# Shaping a minibinder for a head-tail adaptor protein

The target is a head-tail adaptor protein from Pseudomonadota.

Target sequence: MASKLPADGELNRRINLRLRTDVPNASMGTDEVYSAGIWRWAKKEPIRSIAIRAGENTGEEPTDLFWVRWASGTKPDDITLAHVIDFGGHRFRVLDTIDVDDLHQFTRITAKDLGVIDVP

Starting binder sequence: SNFTEAEKEKYWAKVLKIAIKAVKENPDMSAEEHMKELKKQPFSKKERAFVKFARETIINEFEKLKKELANQ

Folding the sequences together gives this model.
């Protein structure tokens, strides 16, 4: 029931947290542009036996939890629903963030695996 | 083993450089073979601990590098 803080040794996955921006294109649509991002070491845990609903999820099924240190660029207020996480050749859409136990030690990010990144 | 964020970045840079060279020199090498070759590197005790710590990240990055090379 209580949140469990990751151990330091569990922050062993190198992720890229990037901001998506939609910019108009010449064809009357938009292109998705992703920032260069910030690289962080994270814990990654698949959601298989844990049903997590942040109350603000609009029906999207989360697939993974990520923990990063609570720090500049990775506080809950710094991470929006326009952010994605790139890891292992996959892109994950951010669905929610929390400051774990309000301790200002770790940010937990709830995300959905969007699949393999098809851009070199 | 515990690593500071600065130590993780330093060791990651070294490991990544080796992976890039390995993929360019032998693009057919499996990630498992790469990990075996990493064990043969003249790493310090803490660098060997880092390779164990970051095993999954190293494997994923190696596979990503192979895909990027194949698309060039």
């Amino acid at each position: 029931m209580a949140s469990k803080l990751p151990a330091d040794g569990e922050l062993n996955r190198r992720i890229n947290l990037r901001l998506r921006t939609d910019v108009p294109n010449a064809s009357m649509g938009t292109d998705e542009v992703y920032s260069a991002g910030i690289w962080r070491w994270a814990k990654k845990e698949p959601i298989r036996s844990i049903a997590i609903r942040a109350g603000e999820n609009t029906g999207e099924e989360p697939t993974d939890l990520f923990w990063v240190r609570w720090a500049s660029g990775t506080k809950p207020d710094d991470i929006t629903l326009a952010h994605v996480i790139d890891f292992g050749g996959h892109r994950f859409r951010v669905l929610d963030t929390i400051d774990v136990d309000d301790l200002h030690q770790f940010t937990r990010i709830t995300a959905k695996d969007l699949g393999v990144i098809d851009v070199p | 083993s515990n690593f500071t964020e600065a130590e993780k970045e330093k060791y990651w840079a070294k490991v990544l450089k080796i992976a890039i060279k390995a993929v360019k020199e032998n693009p057919d090498m499996s990630a498992e073979e790469h990990m075996k070759e990493l064990k043969k590197q003249p790493f310090s005790k803490k660098e060997r601990a880092f390779v164990k710590f970051a095993r999954e990240t190293i494997i994923n990055e190696f596979e990503k590098l192979k895909k990027e090379l194949a698309n060039q």

Every structure and binding outcome here is predicted, and none is measured.

## Helix 3 and the facing side of helix 1

What happens when K64L puts a leucine on the binder's helix 3, where the lysine has no steady contact with the target?

By the model, the variant is far less likely to bind than the parent, meaning the best design so far, here the starting one. It cannot be placed on the target with confidence, and the contacts do not explain why. The parent stays.

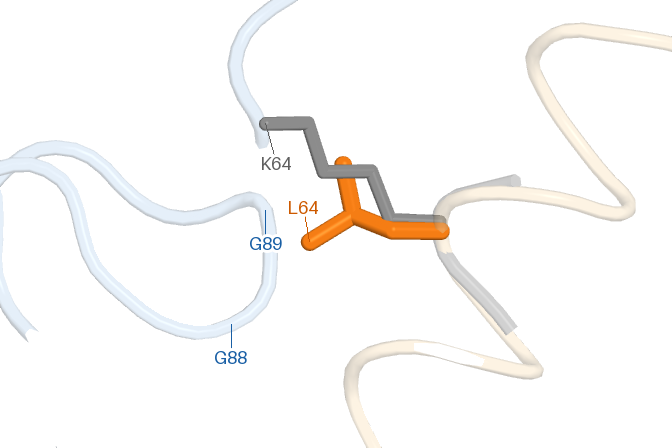
K64L is laid onto the parent's pose near target G88 and G89, with the old side chain gray, the new one orange and target residues blue. Dashes in these pictures mark polar contacts in a single prediction; some don't hold up in repeat predictions, and the text doesn't count them.

Binder W12, on helix 1, rests against target R14 and W41. What does W12F do?

This replacement makes binding more likely in the model and gives a new parent. Phenylalanine touches the same target residues. Its smaller ring may fit more comfortably beside the arginine and tryptophan, although the contacts show no clear cause for the gain.

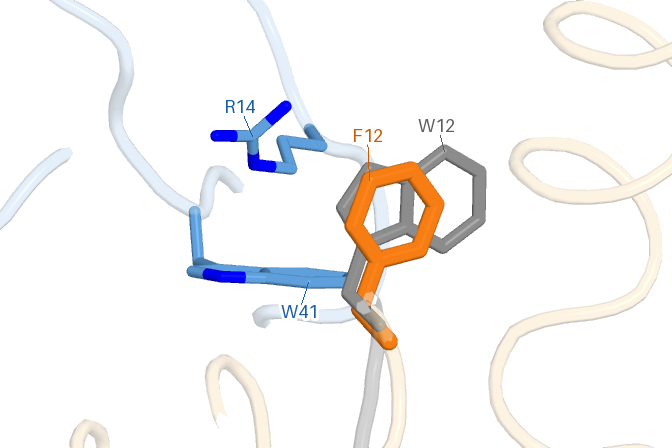
W12F is shown with target R14 and W41.

In this parent, binder K64 just grazes target W39. How does K64Q fare?

The model finds it less likely to bind, so lysine remains. Glutamine makes no lasting contact with the target. Its shorter, polar side chain may be less able to lie against the tryptophan ring.

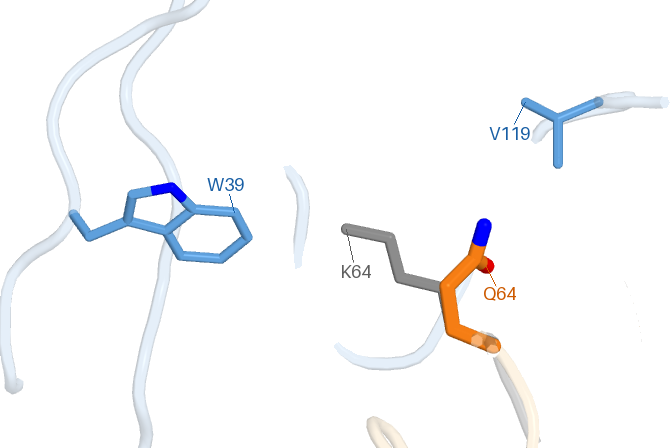
K64Q appears beside target W39 and V119.

On helix 3, binder T57 hydrogen-bonds to the backbone of target N12 and R14 and leans on R14 and W41. What follows from T57K together with K64D, at the lysine that brushes target W39?

Predicted binding becomes far less likely, and both replacements are dropped. No reliable pose emerges. A long lysine probably cannot reproduce threonine's close backbone bonds, and it brings positive charge toward target R13 and R14, but the aspartate may share the blame.

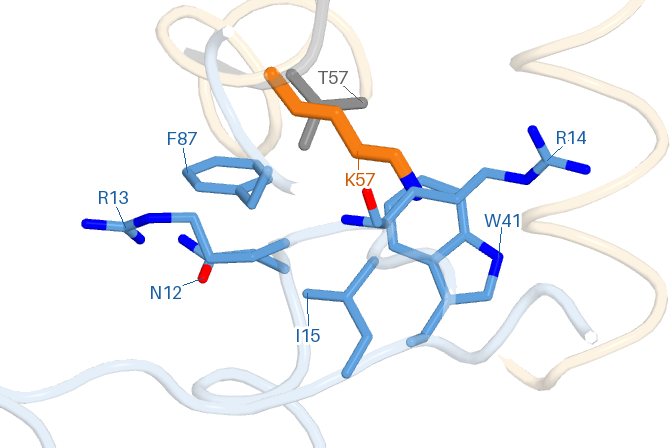
T57K is laid onto the parent's pose among target N12, R13, R14, I15, W41 and F87.

Suppose the same backbone-bonding threonine undergoes T57S, along with L16K at a helix 1 position with no steady target contact. What is the result?

The design is more likely to bind, by the model, and both replacements are carried forward. Serine keeps the backbone bonds to target N12 and R14 and still touches W41, though it no longer leans on R14. Binder K16 finds no steady partner. The hydroxyl appears to be the useful feature at position 57, but the gain cannot be assigned to either replacement alone.

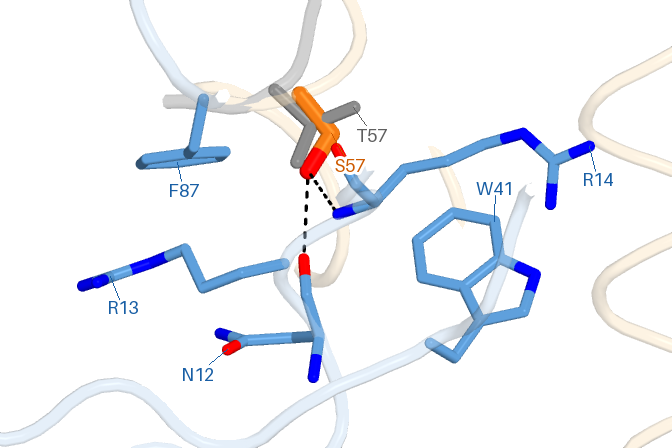
T57S is shown with target N12, R13, R14, W41 and F87.

## Around target R14, W39 and W41

On helix 1, binder E5 lies against target R69, while binder E9 forms a salt bridge with target R14 and a hydrogen bond with W41. What is the effect of E5Q with E9K?

The pair leaves the design far less likely to bind in the prediction, and the parent stands. The model finds no dependable placement. E9K plausibly turns attraction to target R14 into repulsion, though this step does not separate that from the loss of charge at binder position 5.

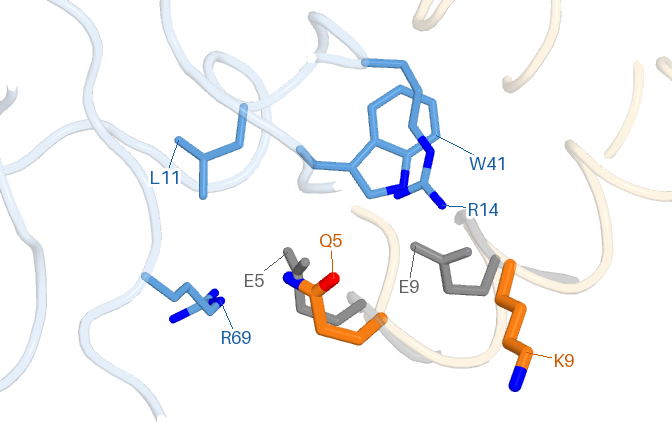
E5Q and E9K appear with target L11, R14, W41 and R69.

Binder S1, in the terminal loop, skims target G9, and binder A54, on helix 3, sits against target W41. How do S1A and A54K affect the design?

Binding is much less likely by the model, so neither is kept. The variant has no trustworthy pose. A reasonable suspicion is that lysine cannot fit where alanine's methyl group meets the tryptophan, although S1A is not tested alone.

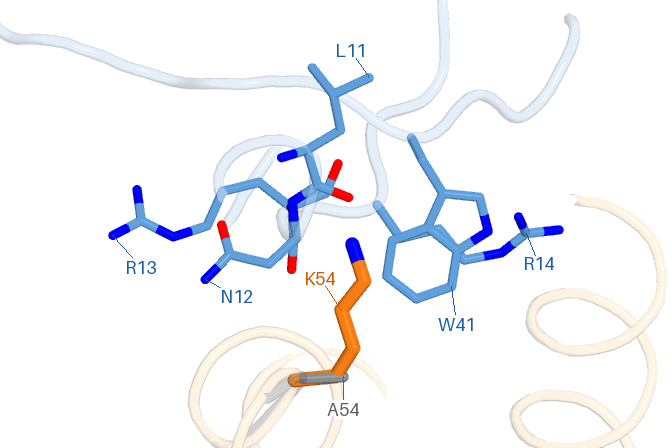
A54K is laid onto the parent's pose near target L11, N12, R13, R14 and W41.

In the current parent, binder K64 lies against target W39. What does K64L do here?

The model rates this design far more likely to bind, and it becomes the parent. Leucine keeps the contact with target W39, offering the ring an uncharged, nonpolar surface. Binder S57 now touches target R14, and binder N60 meets target F87 and hydrogen-bonds to the G88 backbone, while binder E56 loses its salt bridge to target R13.

The same replacement fares very badly in the first step, so leucine's chemistry cannot be the whole explanation. With W12F, L16K and T57S in place, helix 3 may sit so that position 64 can make use of target W39.

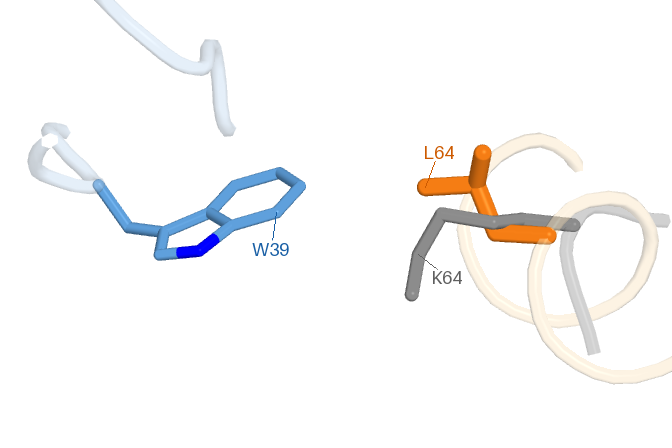
K64L is shown beside target W39.

Binder K8, on helix 1, lies along target W41 and hydrogen-bonds to the backbone of target L11. What comes of K8L?

The predicted chance of binding falls sharply, and lysine is retained. Leucine still touches target W41, and binder E56 regains its salt bridge to target R13, but the bond to L11 is gone. Lysine seems to do double duty, covering the ring with its carbon chain and anchoring to the backbone with its amino group.

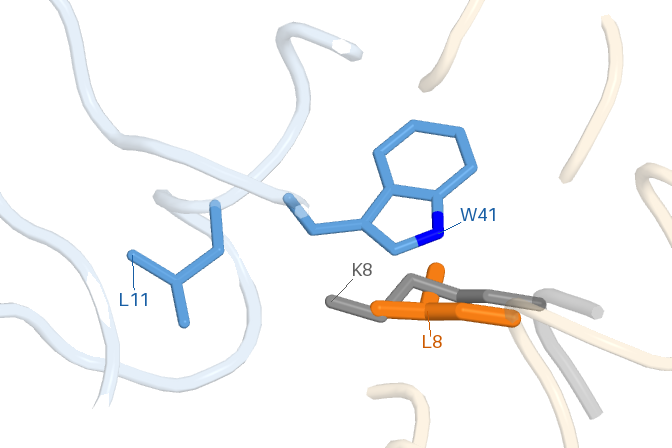
K8L appears with target L11 and W41.

## The middle of helix 3 and the aromatic contacts

Binder N60 touches target F87 and G88 and hydrogen-bonds to the G88 backbone. What happens when N60Q lengthens it by a carbon?

The variant is less likely to bind, according to the model, and is set aside. Glutamine bonds to the backbone of target R14 as well as G88 and still touches F87. Nearby, binder E56 leaves target F87 and forms a salt bridge with R13. The longer amide may disturb the local fit by more than the added polar contacts repay.

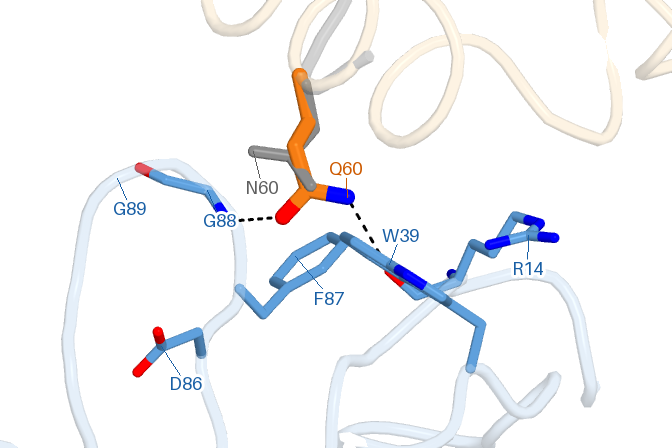
N60Q is shown among target R14, W39, D86, F87, G88 and G89.

Binder S57 bonds to the backbone of target N12 and R14 and touches R14 and W41, while binder L64 rests on target W39. How does S57D with L64T compare with the parent?

It comes out far less likely to bind in the model and is discarded. Aspartate forms a salt bridge with target R13, as does binder E56. It keeps its contacts with target R14 but loses N12 and W41, and binder T64 has no steady partner. Binder F53 also loses its contact with target L11 and its backbone bond to N12, and binder N2 loses its bond to target G9. The new charge pairs apparently cannot offset this wider disruption, which either replacement could cause.

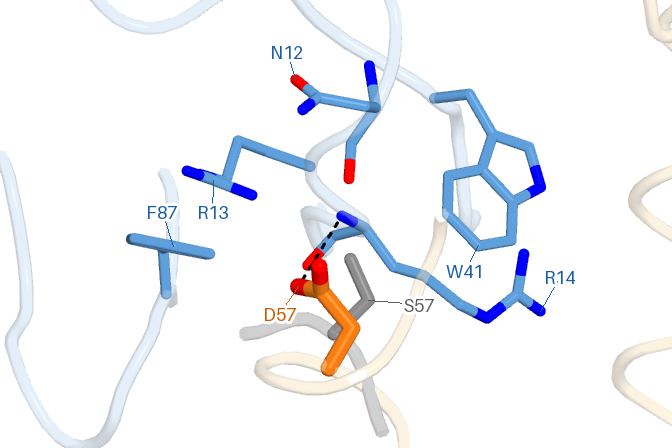
S57D appears with target N12, R13, R14, W41 and F87.

On helix 1, binder F12 sits against target R14 and W41. What does exchanging its ring for a branched chain, F12I, do?

The modelled likelihood of binding is about the same, and the parent keeps phenylalanine. Isoleucine touches the same residues, while binder F53 gains contact with target W41 and binder E61 forms a salt bridge with target R14. Nonpolar bulk seems sufficient here, with or without a ring.

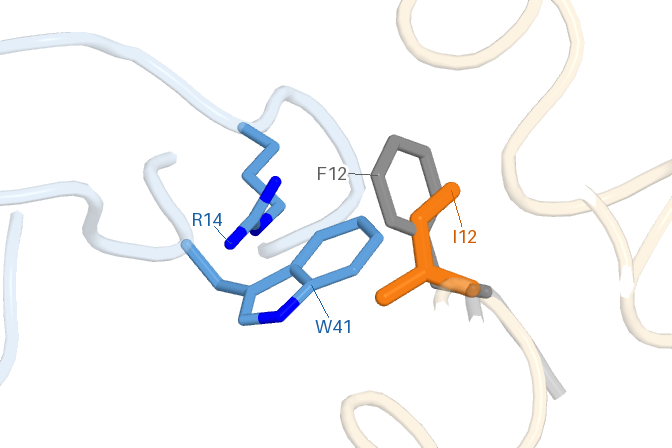
F12I is shown beside target R14 and W41.

Binder F53 spreads over target G9, L11 and N12, and its backbone hydrogen-bonds to N12. What happens when F53A is combined with E9Q, at the glutamate that engages target R14 and W41?

By the model, binding becomes far less likely, and the parent is unchanged. No convincing pose is found. Alanine removes a broad nonpolar surface and glutamine removes the charge needed for a salt bridge, so either loss, or both, could be responsible.

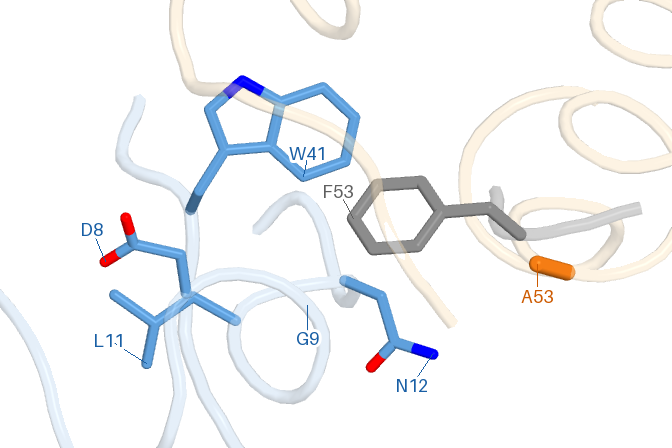
F53A appears among target D8, G9, L11, N12 and W41.

What about F53R with A54L, which replaces that same ring over target G9, L11 and N12 along with the alanine against target W41?

This variant is much less likely to bind in the prediction and is not kept. Its position on the target is uncertain. Arginine may suit the ring's site poorly, and leucine may crowd target W41. Crowding would also fit the A54K step, but neither step isolates position 54.

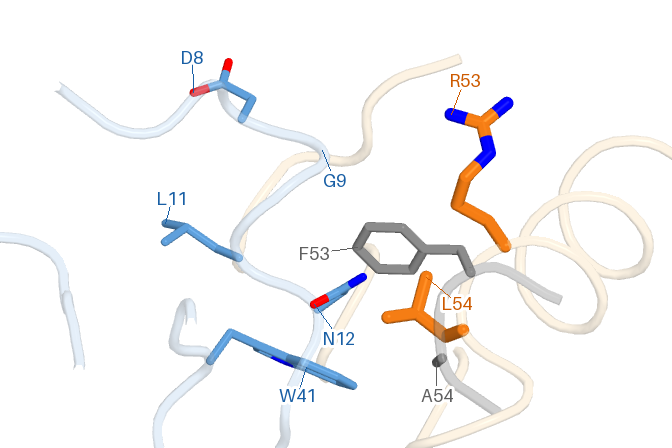
F53R and A54L are shown with target D8, G9, L11, N12 and W41.

## The binder's ends and neighbouring contacts

In the terminal loop, binder N2 touches target D8 and hydrogen-bonds to the backbone of target G9. What does N2A change?

The design is about as likely to bind as the parent, by the model, so asparagine stays. Alanine loses the hydrogen bond and only brushes target D8. A bond from a probably mobile chain end may contribute little.

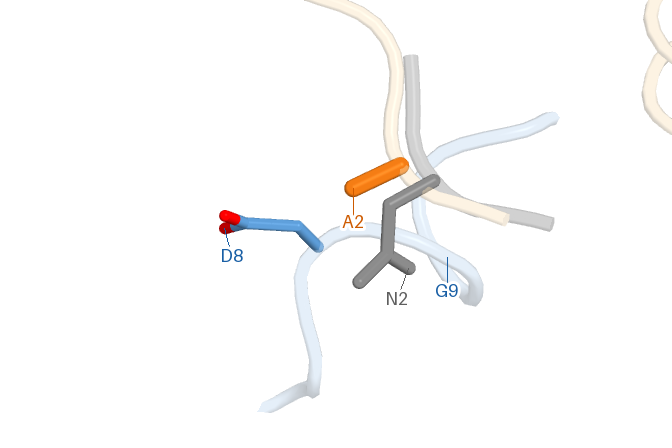
N2A appears beside target D8 and G9.

Binder E5 rests against target R69 in a salt bridge, and binder E56, on helix 3, touches target R13 and F87. How does E5D with E56F fare?

The predicted likelihood of binding holds roughly level, and neither replacement is adopted. Aspartate keeps the salt bridge, phenylalanine touches the same residues as the glutamate it replaces, and binder K8 comes close to the like charge of target R69. Both positions look tolerant, though opposing effects could be cancelling.

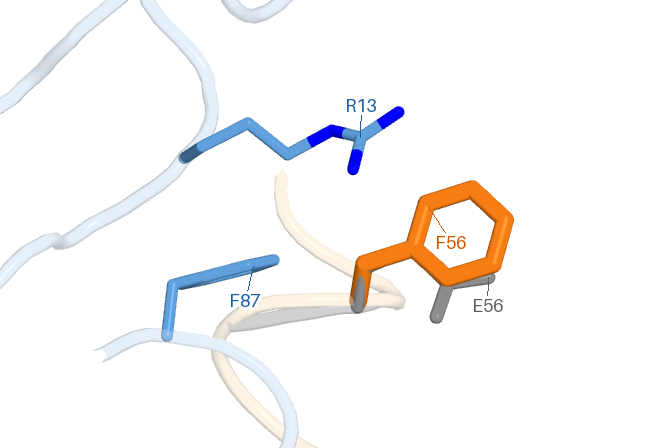
E56F is shown with target R13 and F87.

Toward the end of helix 3, binder L64 lies on target W39 and binder N71 lightly meets target P120. What follows from L64D with N71Q?

The model makes this design far less likely to bind, and the parent remains. Neither new side chain holds a steady contact. Binder N60 loses target F87 and its bond to G88, while binder E56 regains the salt bridge to target R13. This largely reverses the changes that accompany the adoption of leucine, pointing to L64D as the likelier cause without ruling out N71Q.

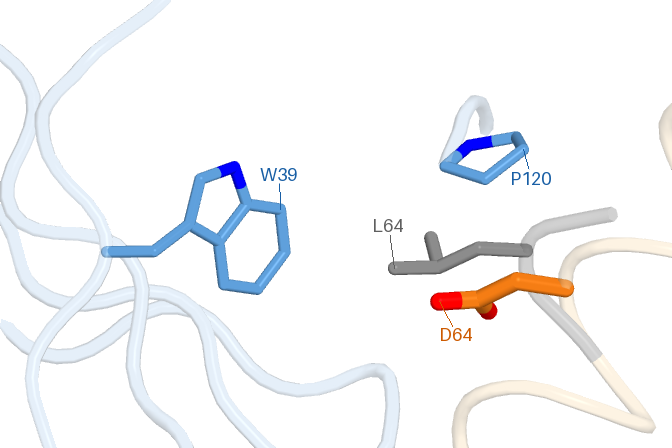
L64D appears with target W39 and P120.

What does E5I do, putting a nonpolar side chain in place of the binder glutamate paired with target R69?

Binding is about equally likely in the model, and glutamate is retained. Isoleucine has no steady target contact, so the salt bridge appears dispensable, perhaps because water competes for its charges.

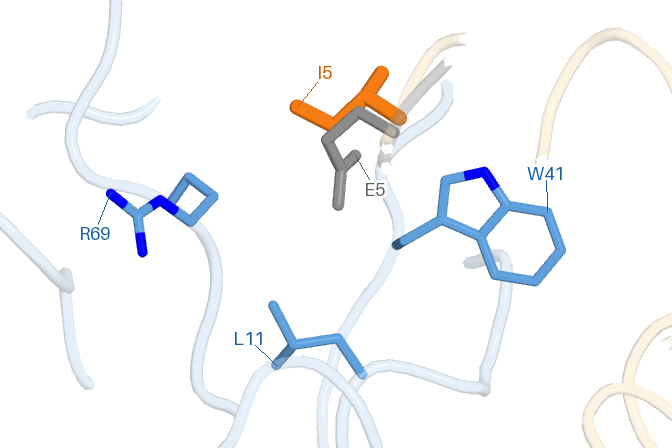
E5I is shown near target L11, W41 and R69.

Binder S1 makes only glancing contact with target G9. What is the effect of S1N?

The model sees essentially no change in the chance of binding, and serine stays. Asparagine also just grazes target G9, suggesting that this position has little part in the interface.

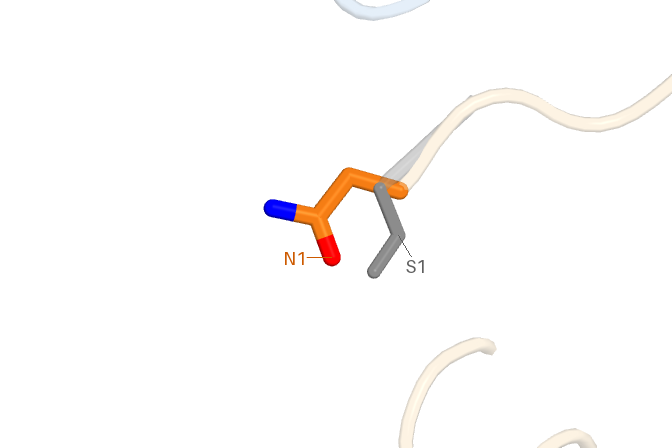
S1N is shown with no target residue close enough to draw.

## What this target wants from a binder

The best design carries W12F, L16K, T57S and K64L. By the model, it is far more likely to bind than the starting design, and its interface is predicted with confidence.

Final binder sequence: SNFTEAEKEKYFAKVKKIAIKAVKENPDMSAEEHMKELKKQPFSKKERAFVKFARESIINEFELLKKELANQ

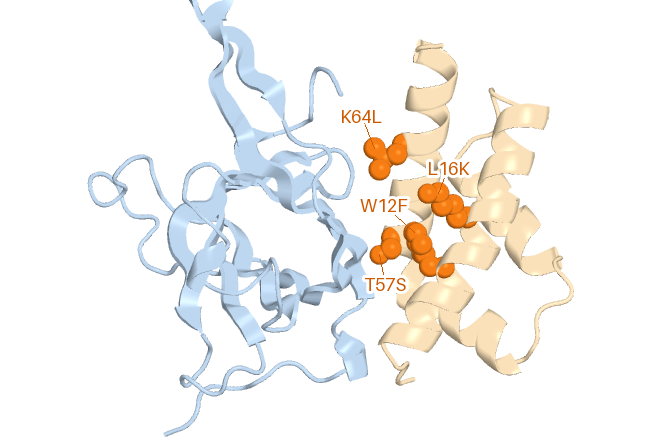
The final complex has the target in pale blue and the binder in pale orange, with side chains that differ from the start as orange spheres.

The predictions favor a binder that surrounds target W41 and R14 and hydrogen-bonds to the nearby backbone. On helix 1, that means lysine at position 8 to reach the backbone of target L11, and phenylalanine or isoleucine rather than tryptophan at 12. On helix 3, it means a small hydroxyl side chain at 57, asparagine rather than glutamine at 60 beside target F87 and G88, and leucine at 64 against target W39. That leucine helps only in the parent carrying the other retained replacements.

The predictions also favor keeping binder E9 for target R14, F53 over target G9, L11 and N12, and a small A54 against target W41. This evidence, like that for position 57, comes from paired replacements. Binder F50 also touches target W41 but is untested, while positions 1, 2, 5 and 56 tolerate the replacements tried in the best design.

The modelled outcomes argue against positive charge at binder position 9, bulk at 54, loss of the ring at 53, charge at 57 and short polar side chains at 64. They also favor close fit and the existing backbone bonds over an added salt bridge to target R13, which appears in several variants predicted to be less likely to bind.